# Mutating a minibinder against a LysR family regulator

The starting design is a 65-residue minibinder against a LysR family transcriptional regulator from Sphingomonadaceae, possibly a single domain of it.

Target: MVDDHVQRLGSGSVEMAMIRHAATRIAPAFIRRFAQIRPDIEMVVEEFSTSAQIEALLSAEIDVGFVLLPASHSALTIEQIHSERMMLAVSDGHPCADSALAFPLPLSAFAHDRFIVPHGQGSSANHDEIISICRQAGFRPKTLESCDDQTCMGLVRAGMGVLFAPVATQPVSTEGIRLIEIEDPVPTLKIGLAWRKDDPSASLRLFRDQTRQTDAPVEQAPI

Starting binder: MKKPEDMTLEEFMEYVSDYSTFRIFFHPDGGFLSVKTKGNDYYYDLKNDKVFLSREDLEESIKKR

Predicted starting complex, target first:
Amino acid sequence: MVDDHVQRLGSGSVEMAMIRHAATRIAPAFIRRFAQIRPDIEMVVEEFSTSAQIEALLSAEIDVGFVLLPASHSALTIEQIHSERMMLAVSDGHPCADSALAFPLPLSAFAHDRFIVPHGQGSSANHDEIISICRQAGFRPKTLESCDDQTCMGLVRAGMGVLFAPVATQPVSTEGIRLIEIEDPVPTLKIGLAWRKDDPSASLRLFRDQTRQTDAPVEQAPI
Amino acid sequence: MKKPEDMTLEEFMEYVSDYSTFRIFFHPDGGFLSVKTKGNDYYYDLKNDKVFLSREDLEESIKKR
């Protein structure tokens, strides 16, 4: 039976979860736009991994998920709403951080670096993707496994490895680090909107329509 | 380093995501967010784009709208 706390939050509540990157890159614009259109609806947003979101959707604990792709489940609709190219995070002291160099650089320029592999994180390329991309560039990388994104960035700052990362929007997360543009192919971060296939909710339908509009290029040239 | 009180919503979301897991509630009655983390609770006024460290300061800001 549904928890009474969820029902007390209101009949017009939307329960959603996101991976961390979606919460920083997508949620702000979405929250503002949806709050303007439906100021009568409460929203609850939590940070969940993709696998936890799938379980929470199936148990109806949440109504909408923002998941890392690829992801699939026969009872869910999952629709890509965001894609971005990753860059390579290196320490400020790395030879390829020299501003006199012409960017983008070939990935082979990093063939002797250790590639940091975050454990199960949504904002970085996974192990198989890192290996595959490096092999396409003609080399097999040394790897260094780490537990979380914050530890990974600390390792990059210390010059202990390089990390595929999406573009950061705040300087504090990249202090002591240079983001290097790499020639294709590079990993891409893709985010999907996920919901139960048989959910009849009118509020959820409106929510899905609004999310599609938010993913479109909203920021046009101010001219 | 920018103080939380001076951050835009985008900057603030990145700030709280870097330090802990979080839970966000949108409160339609006042048009604000409450953000719960393991360490601190934060309040974001969506109209004035301002972060507050206490509910009382947020409510004072809302009254000035």

The binder's first helix sets L9, E10, M13 and E14 against a helical target surface that includes A23, T24 and P28. Its first strand pairs with a target strand, with backbone hydrogen bonds from I24 and F26 to the target's V45 and M43. Binder Y44 and D49 hold target R32 through a hydrogen bond and a salt bridge.

All structures and effects on binding here are computational judgments, not measurements. Each trial mutates the incumbent, the best design so far, and is compared with it.

## Trial 1: S20E

With S20E, the binder is predicted to end up binding worse. The loop serine only grazes target R20 and E47, and the mutant cannot be placed reliably. Repulsion between the new glutamate and target E47 is one possible cause.

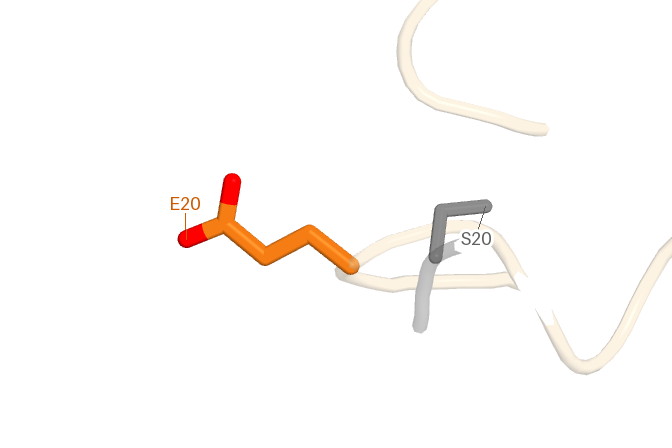
S20E, with the old side chain gray and the new one orange; target residues, blue in these close-ups, are too distant to appear here. Dashes in these pictures mark polar contacts in a single prediction; the text counts only contacts that most of the models share.

## Trial 2: F26V

Predicted binding improves after F26V. The strand phenylalanine lies against target A35 and M43; valine keeps the backbone pairing and side-chain contact with M43 but meets I31 instead of A35. Binder P28 trades target D40 for A35 and P39. A smaller, strand-friendly residue may let the neighboring loop settle closer. F26V joins the incumbent.

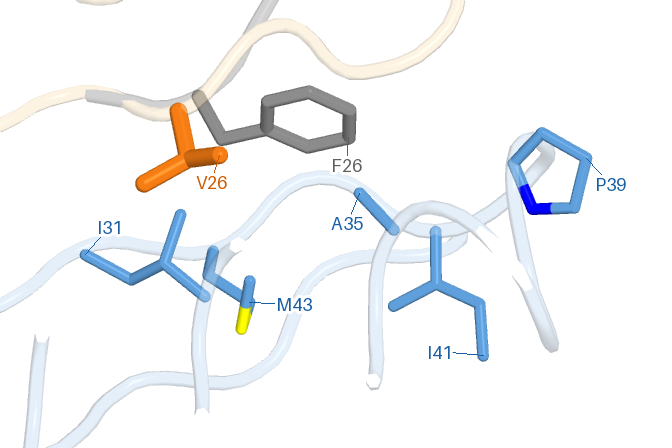
F26V with target I31, A35, P39, I41 and M43.

## Trial 3: M7F+R23D

Were the binder to take on M7F+R23D, the expected result would be a loss of binding. Binder M7 has no lasting target contact, whereas R23 forms salt bridges with target E15 and E46. Aspartate would bring a like charge to both, a plausible reason why the mutant's placement is uncertain, although M7F may contribute.

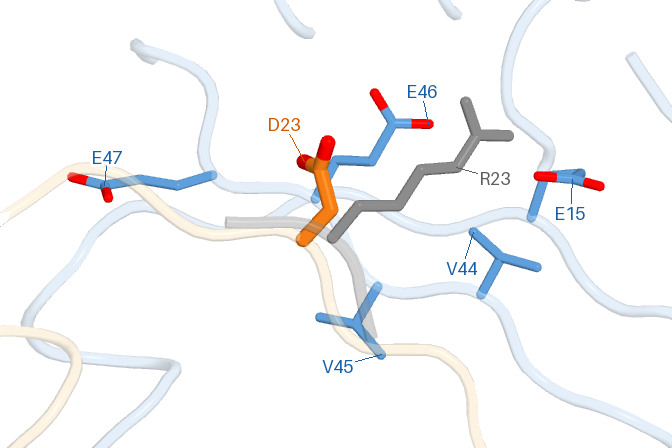
R23D with target E15, V44, V45, E46 and E47.

## Trial 4: E14Y

E14Y leaves the binder's modelled hold on the target tighter. Tyrosine keeps this helix position's contacts with target T24 and Q170 but gives up the glutamate's hydrogen bonds to T169 and the Q170 backbone. Binder H27 gains a hydrogen bond to target E42. The ring may cover this patch well in the present design, though the contacts do not settle why it helps. E14Y is carried forward.

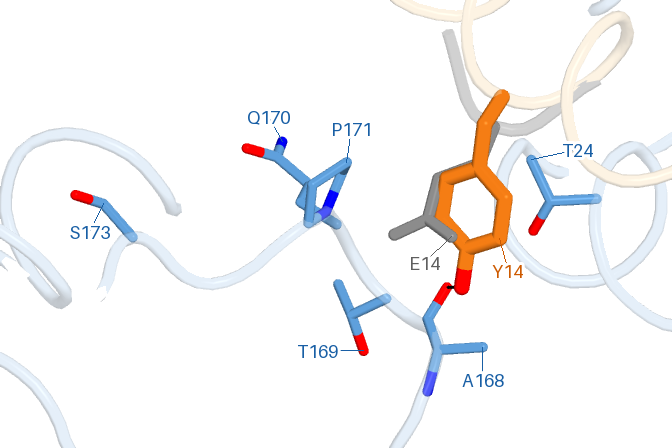
E14Y with target T24, A168, T169, Q170, P171 and S173.

## Trial 5: Y19K

The takeaway for Y19K is that predicted binding holds steady. The loop tyrosine hydrogen-bonds to target R20 through its backbone, while lysine makes no persistent contact. That bond appears dispensable, and the incumbent stays.

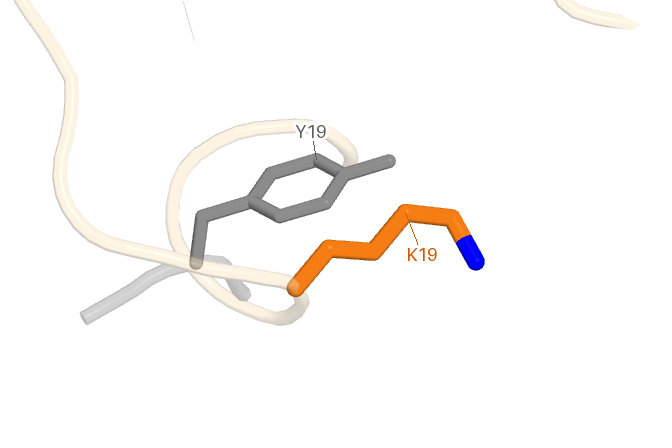
Y19K, with the old binder overlaid on the new pose and no target residue near enough to draw.

## Trial 6: M13T

As for M13T, the binder is predicted to bind far worse. Methionine reaches from the helix to target A23 and P28; threonine reaches only P28, and binder H27 loses its bond to target E42. A short, polar, beta-branched residue probably underfills this nonpolar spot and suits the helix less well.

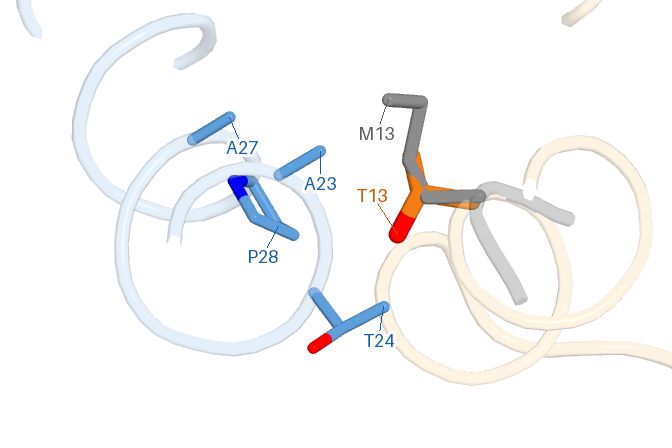
M13T with target A23, T24, A27 and P28.

## Trial 7: L9V+D29S

Computed binding deteriorates after L9V+D29S. Binder L9 spans target P28 and R32, but valine retains only P28. In the loop, D29's backbone hydrogen bond to target P39 gives way to a faint touch from serine. Either loss could be responsible, and new contacts from binder S17 and I24 to target R20 and V45 do not compensate.

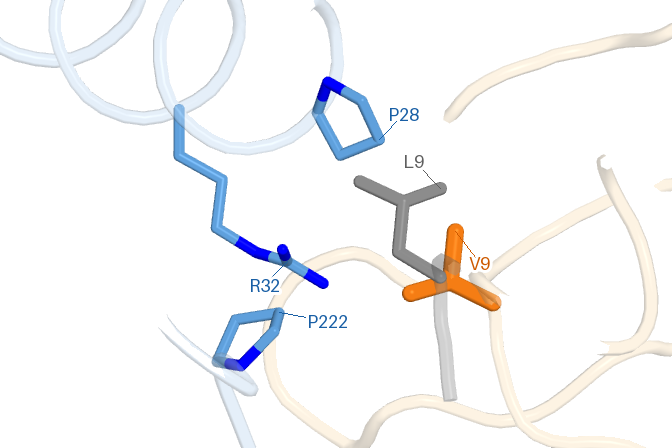
L9V with target P28, R32 and P222, the old binder overlaid on the new pose.

## Trial 8: F22N

Adopting F22N would bring no appreciable change in predicted binding. The strand phenylalanine rests against target E47, whereas asparagine merely brushes V45, E46 and E47. Binder M13 picks up target I31. The ring seems unnecessary beside this acidic stretch, but the incumbent is retained.

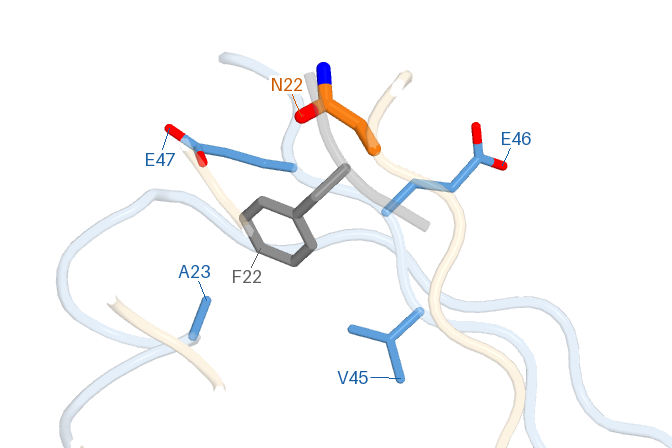
F22N with target A23, V45, E46 and E47.

## Trial 9: L9V+E10D

L9V+E10D leaves the predicted grip far looser. Both original helix residues touch target P28, and L9 also reaches R32. With both shortened, no dependable bound arrangement emerges. The pair may remove too much coverage around the target's proline, but their separate costs are unknown.

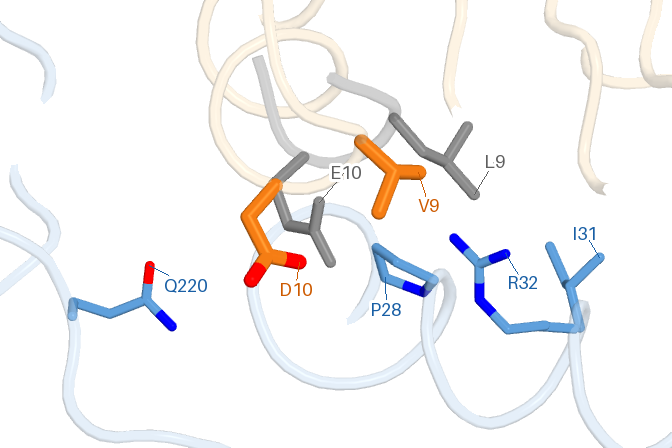
L9V+E10D with target P28, I31, R32 and Q220.

## Trial 10: D18E

For D18E, modelled binding is essentially unchanged. The helix aspartate scarcely reaches target R20, while the longer glutamate forms a salt bridge with it; binder L9 also gains target I31. An ion pair may repay little more than the cost of shedding water and fixing flexible side chains. D18E is not kept.

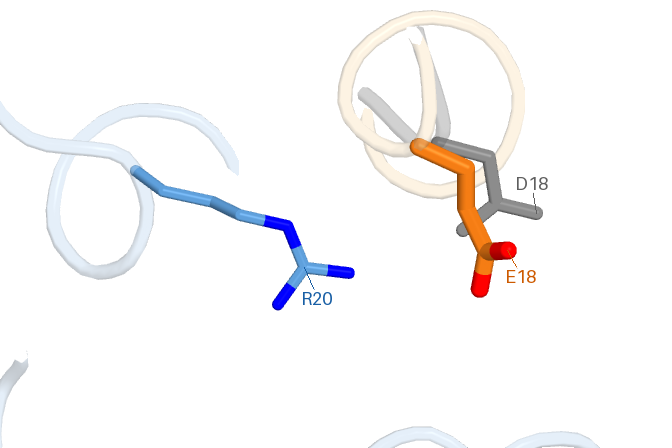
D18E with target R20.

## Trial 11: E10D+L33M

Given E10D+L33M, the binder ends up with weaker predicted binding. Aspartate still touches target P28, and methionine on the binder's second strand skims target I31 just as leucine does. The contacts explain neither the decline nor which mutation causes it.

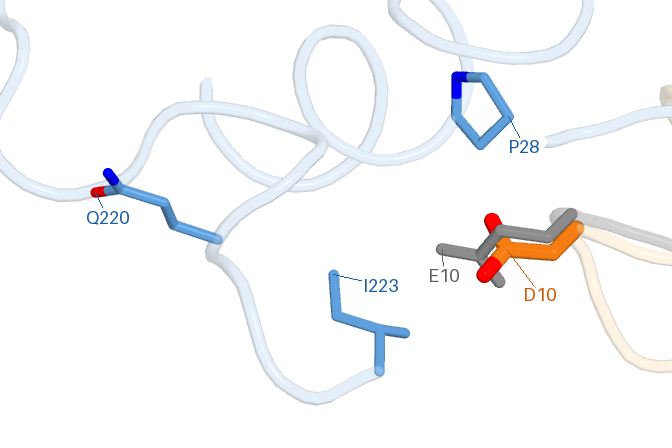
E10D with target P28, Q220 and I223.

## Trial 12: Y15F+P28A

Expected binding remains comparable after Y15F+P28A. Neither ring at binder position 15 engages the target consistently. In the binder's loop, alanine keeps the proline's contacts with target A35 and P39 but drops I41 and E42. Binder L9 gains target I31, and H27 loses its bond to target E42, so that bond seems not to be decisive alone. The incumbent stands.

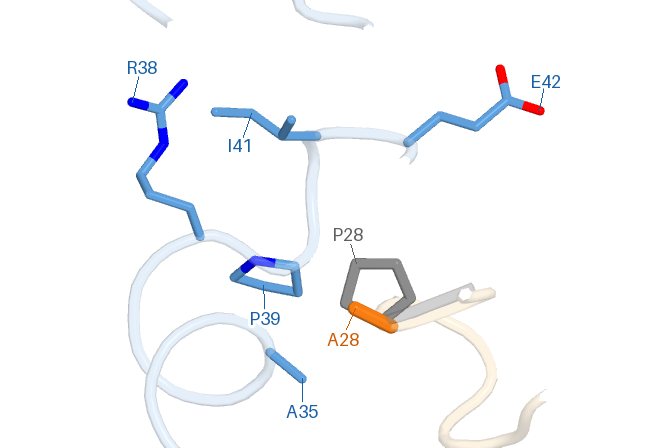
P28A with target A35, R38, P39, I41 and E42.

## Trial 13: S17R

Were the binder to take on S17R, a large loss of binding would be expected. Arginine preserves this helix position's backbone hydrogen bond to target R20 and adds contacts with R20 and T24, while binder H27 loses its bond to target E42. A bulky positive group beside the target's arginine probably costs more than the added contact returns.

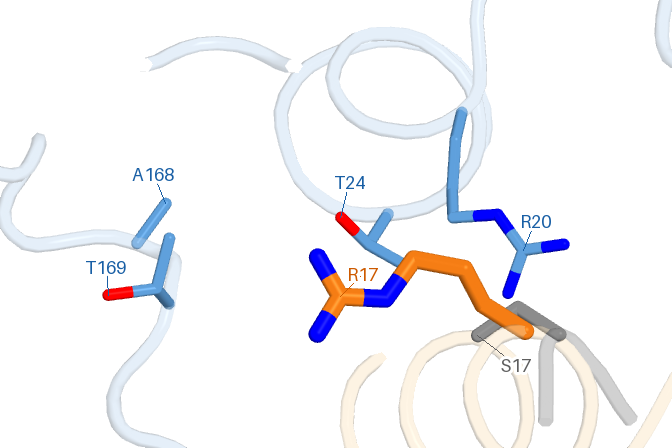
S17R with target R20, T24, A168 and T169.

## Trial 14: S17V+T21P

S17V+T21P tightens the computed hold on the target. Valine keeps serine's backbone bond and adds contacts with target R20 and T24, as arginine does, but is compact and uncharged. Neither threonine nor proline at binder position 21 makes lasting contact, though proline may stiffen the loop. The credit cannot be divided, and both enter the incumbent.

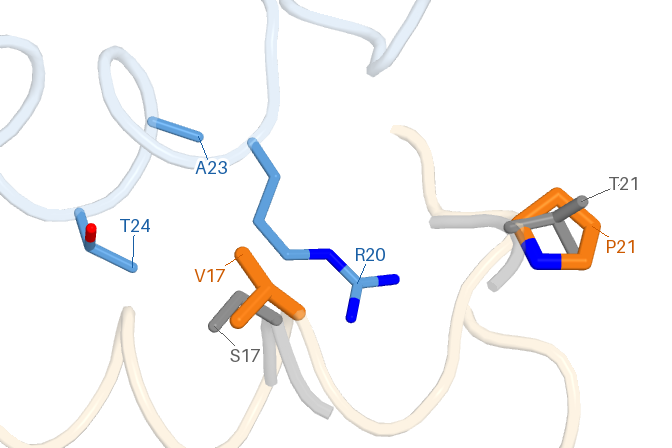
S17V+T21P with target R20, A23 and T24.

## Trial 15: S20Y+R23Y

The takeaway for S20Y+R23Y is that predicted binding deteriorates sharply. Binder S20 now hydrogen-bonds to target E47, whereas tyrosine only leans on it. Replacing binder R23 removes its salt bridge with target E46 and its contact with V44, leaving a ring against E46. Binder I24 gains contact with target V45, but this acidic edge seems poorly served by the two rings.

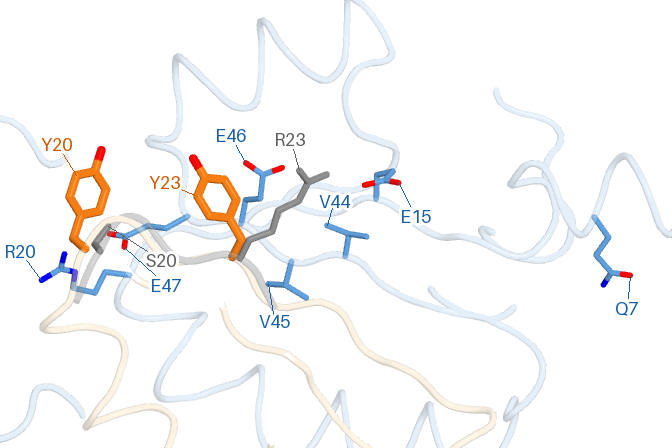
S20Y+R23Y with target Q7, E15, R20, V44, V45, E46 and E47.

## Trial 16: Y14E+R55E

As for Y14E+R55E, the binder is predicted to bind about as well as before. Glutamate keeps the contacts with target T24 and Q170 and again hydrogen-bonds to T169 and Q170. Position 55, on the binder's second helix, stays clear of the interface. Tyrosine's earlier advantage may depend on context, or R55E may offset its loss. The incumbent keeps Y14 and R55.

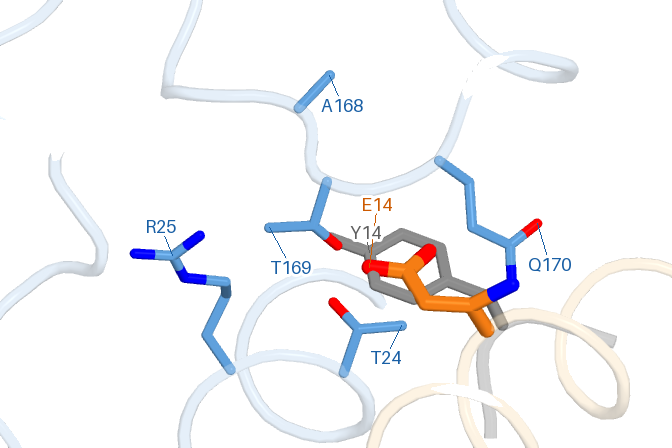
Y14E with target T24, R25, A168, T169 and Q170.

## Trial 17: F25E+D29A

Modelled binding improves after F25E+D29A. The strand phenylalanine lies against target V44, while glutamate only grazes M43 and V44. Binder D29 is by now barely in reach of target P39, and alanine restores the backbone hydrogen bond there. Better seating of the loop could outweigh the lost ring contact, though neither mutation is tested alone. Both are carried forward.

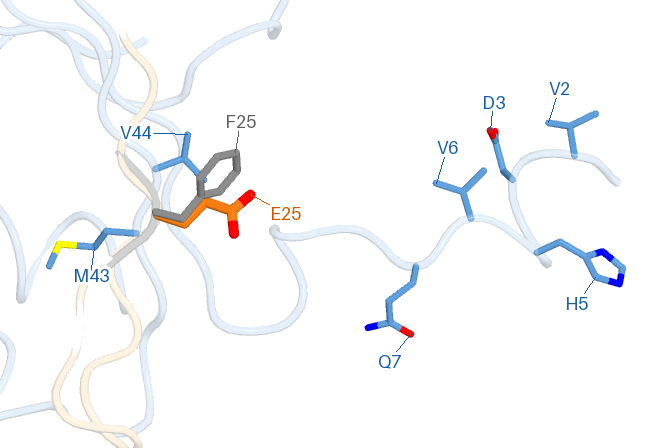
F25E with target V2, D3, H5, V6, Q7, M43 and V44.

## Trial 18: V26G

Adopting V26G would cause a predicted loss of binding. Glycine maintains the backbone pairing with target M43 but loses valine's side-chain contacts with I31 and M43. It probably leaves a gap and a more flexible strand. With valine also outperforming phenylalanine, an intermediate size seems to fit best.

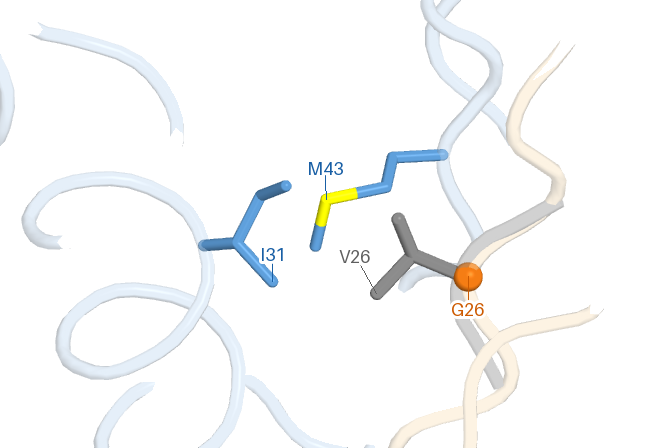
V26G with target I31 and M43.

## What the target wants from a binder

The best design comes from trial 17 and carries E14Y+S17V+T21P+F25E+F26V+D29A. Its interface is modelled with confidence, and its predicted binding is far better than the starting design's.

Final binder: MKKPEDMTLEEFMYYVVDYSPFRIEVHPAGGFLSVKTKGNDYYYDLKNDKVFLSREDLEESIKKR

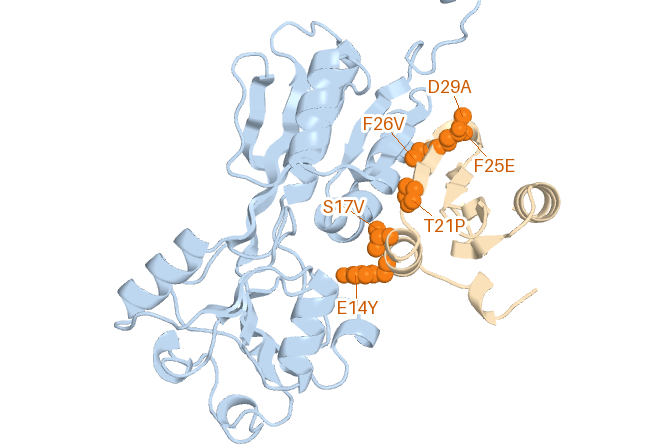
The final complex, with the target pale blue, the binder pale orange and side chains changed from the start as orange spheres.

Along the binder's helix, the predictions favor a long nonpolar residue at 13 to cover target A23 and P28. They support keeping L9 and E10 beside the target's proline, though these are shortened only in paired mutations. Position 14 accommodates tyrosine or glutamate against target T24 and Q170, with a context-dependent edge for tyrosine. At 17, beside target R20, a compact neutral residue is favored and arginine is best avoided.

Along the strand, the favored design has backbone bonds from binder positions 24, 26 and 29 to target V45, M43 and P39. Valine at 26 suits target I31 and M43 better than phenylalanine or glycine. Facing target E46 and E47, the predictions favor a small hydrogen-bonding residue at 20 and arginine at 23; designs with acids or tyrosines there fare worse, although the final model shows R23 in contact without a salt bridge. Binder Y44 and D49 still hold target R32, but their importance is untested.

Binder positions 15, 18, 19, 22 and 28 tolerate the substitutions tried. Extra contacts alone do not ensure better predicted binding: the size and charge of each side chain must suit the patch it meets.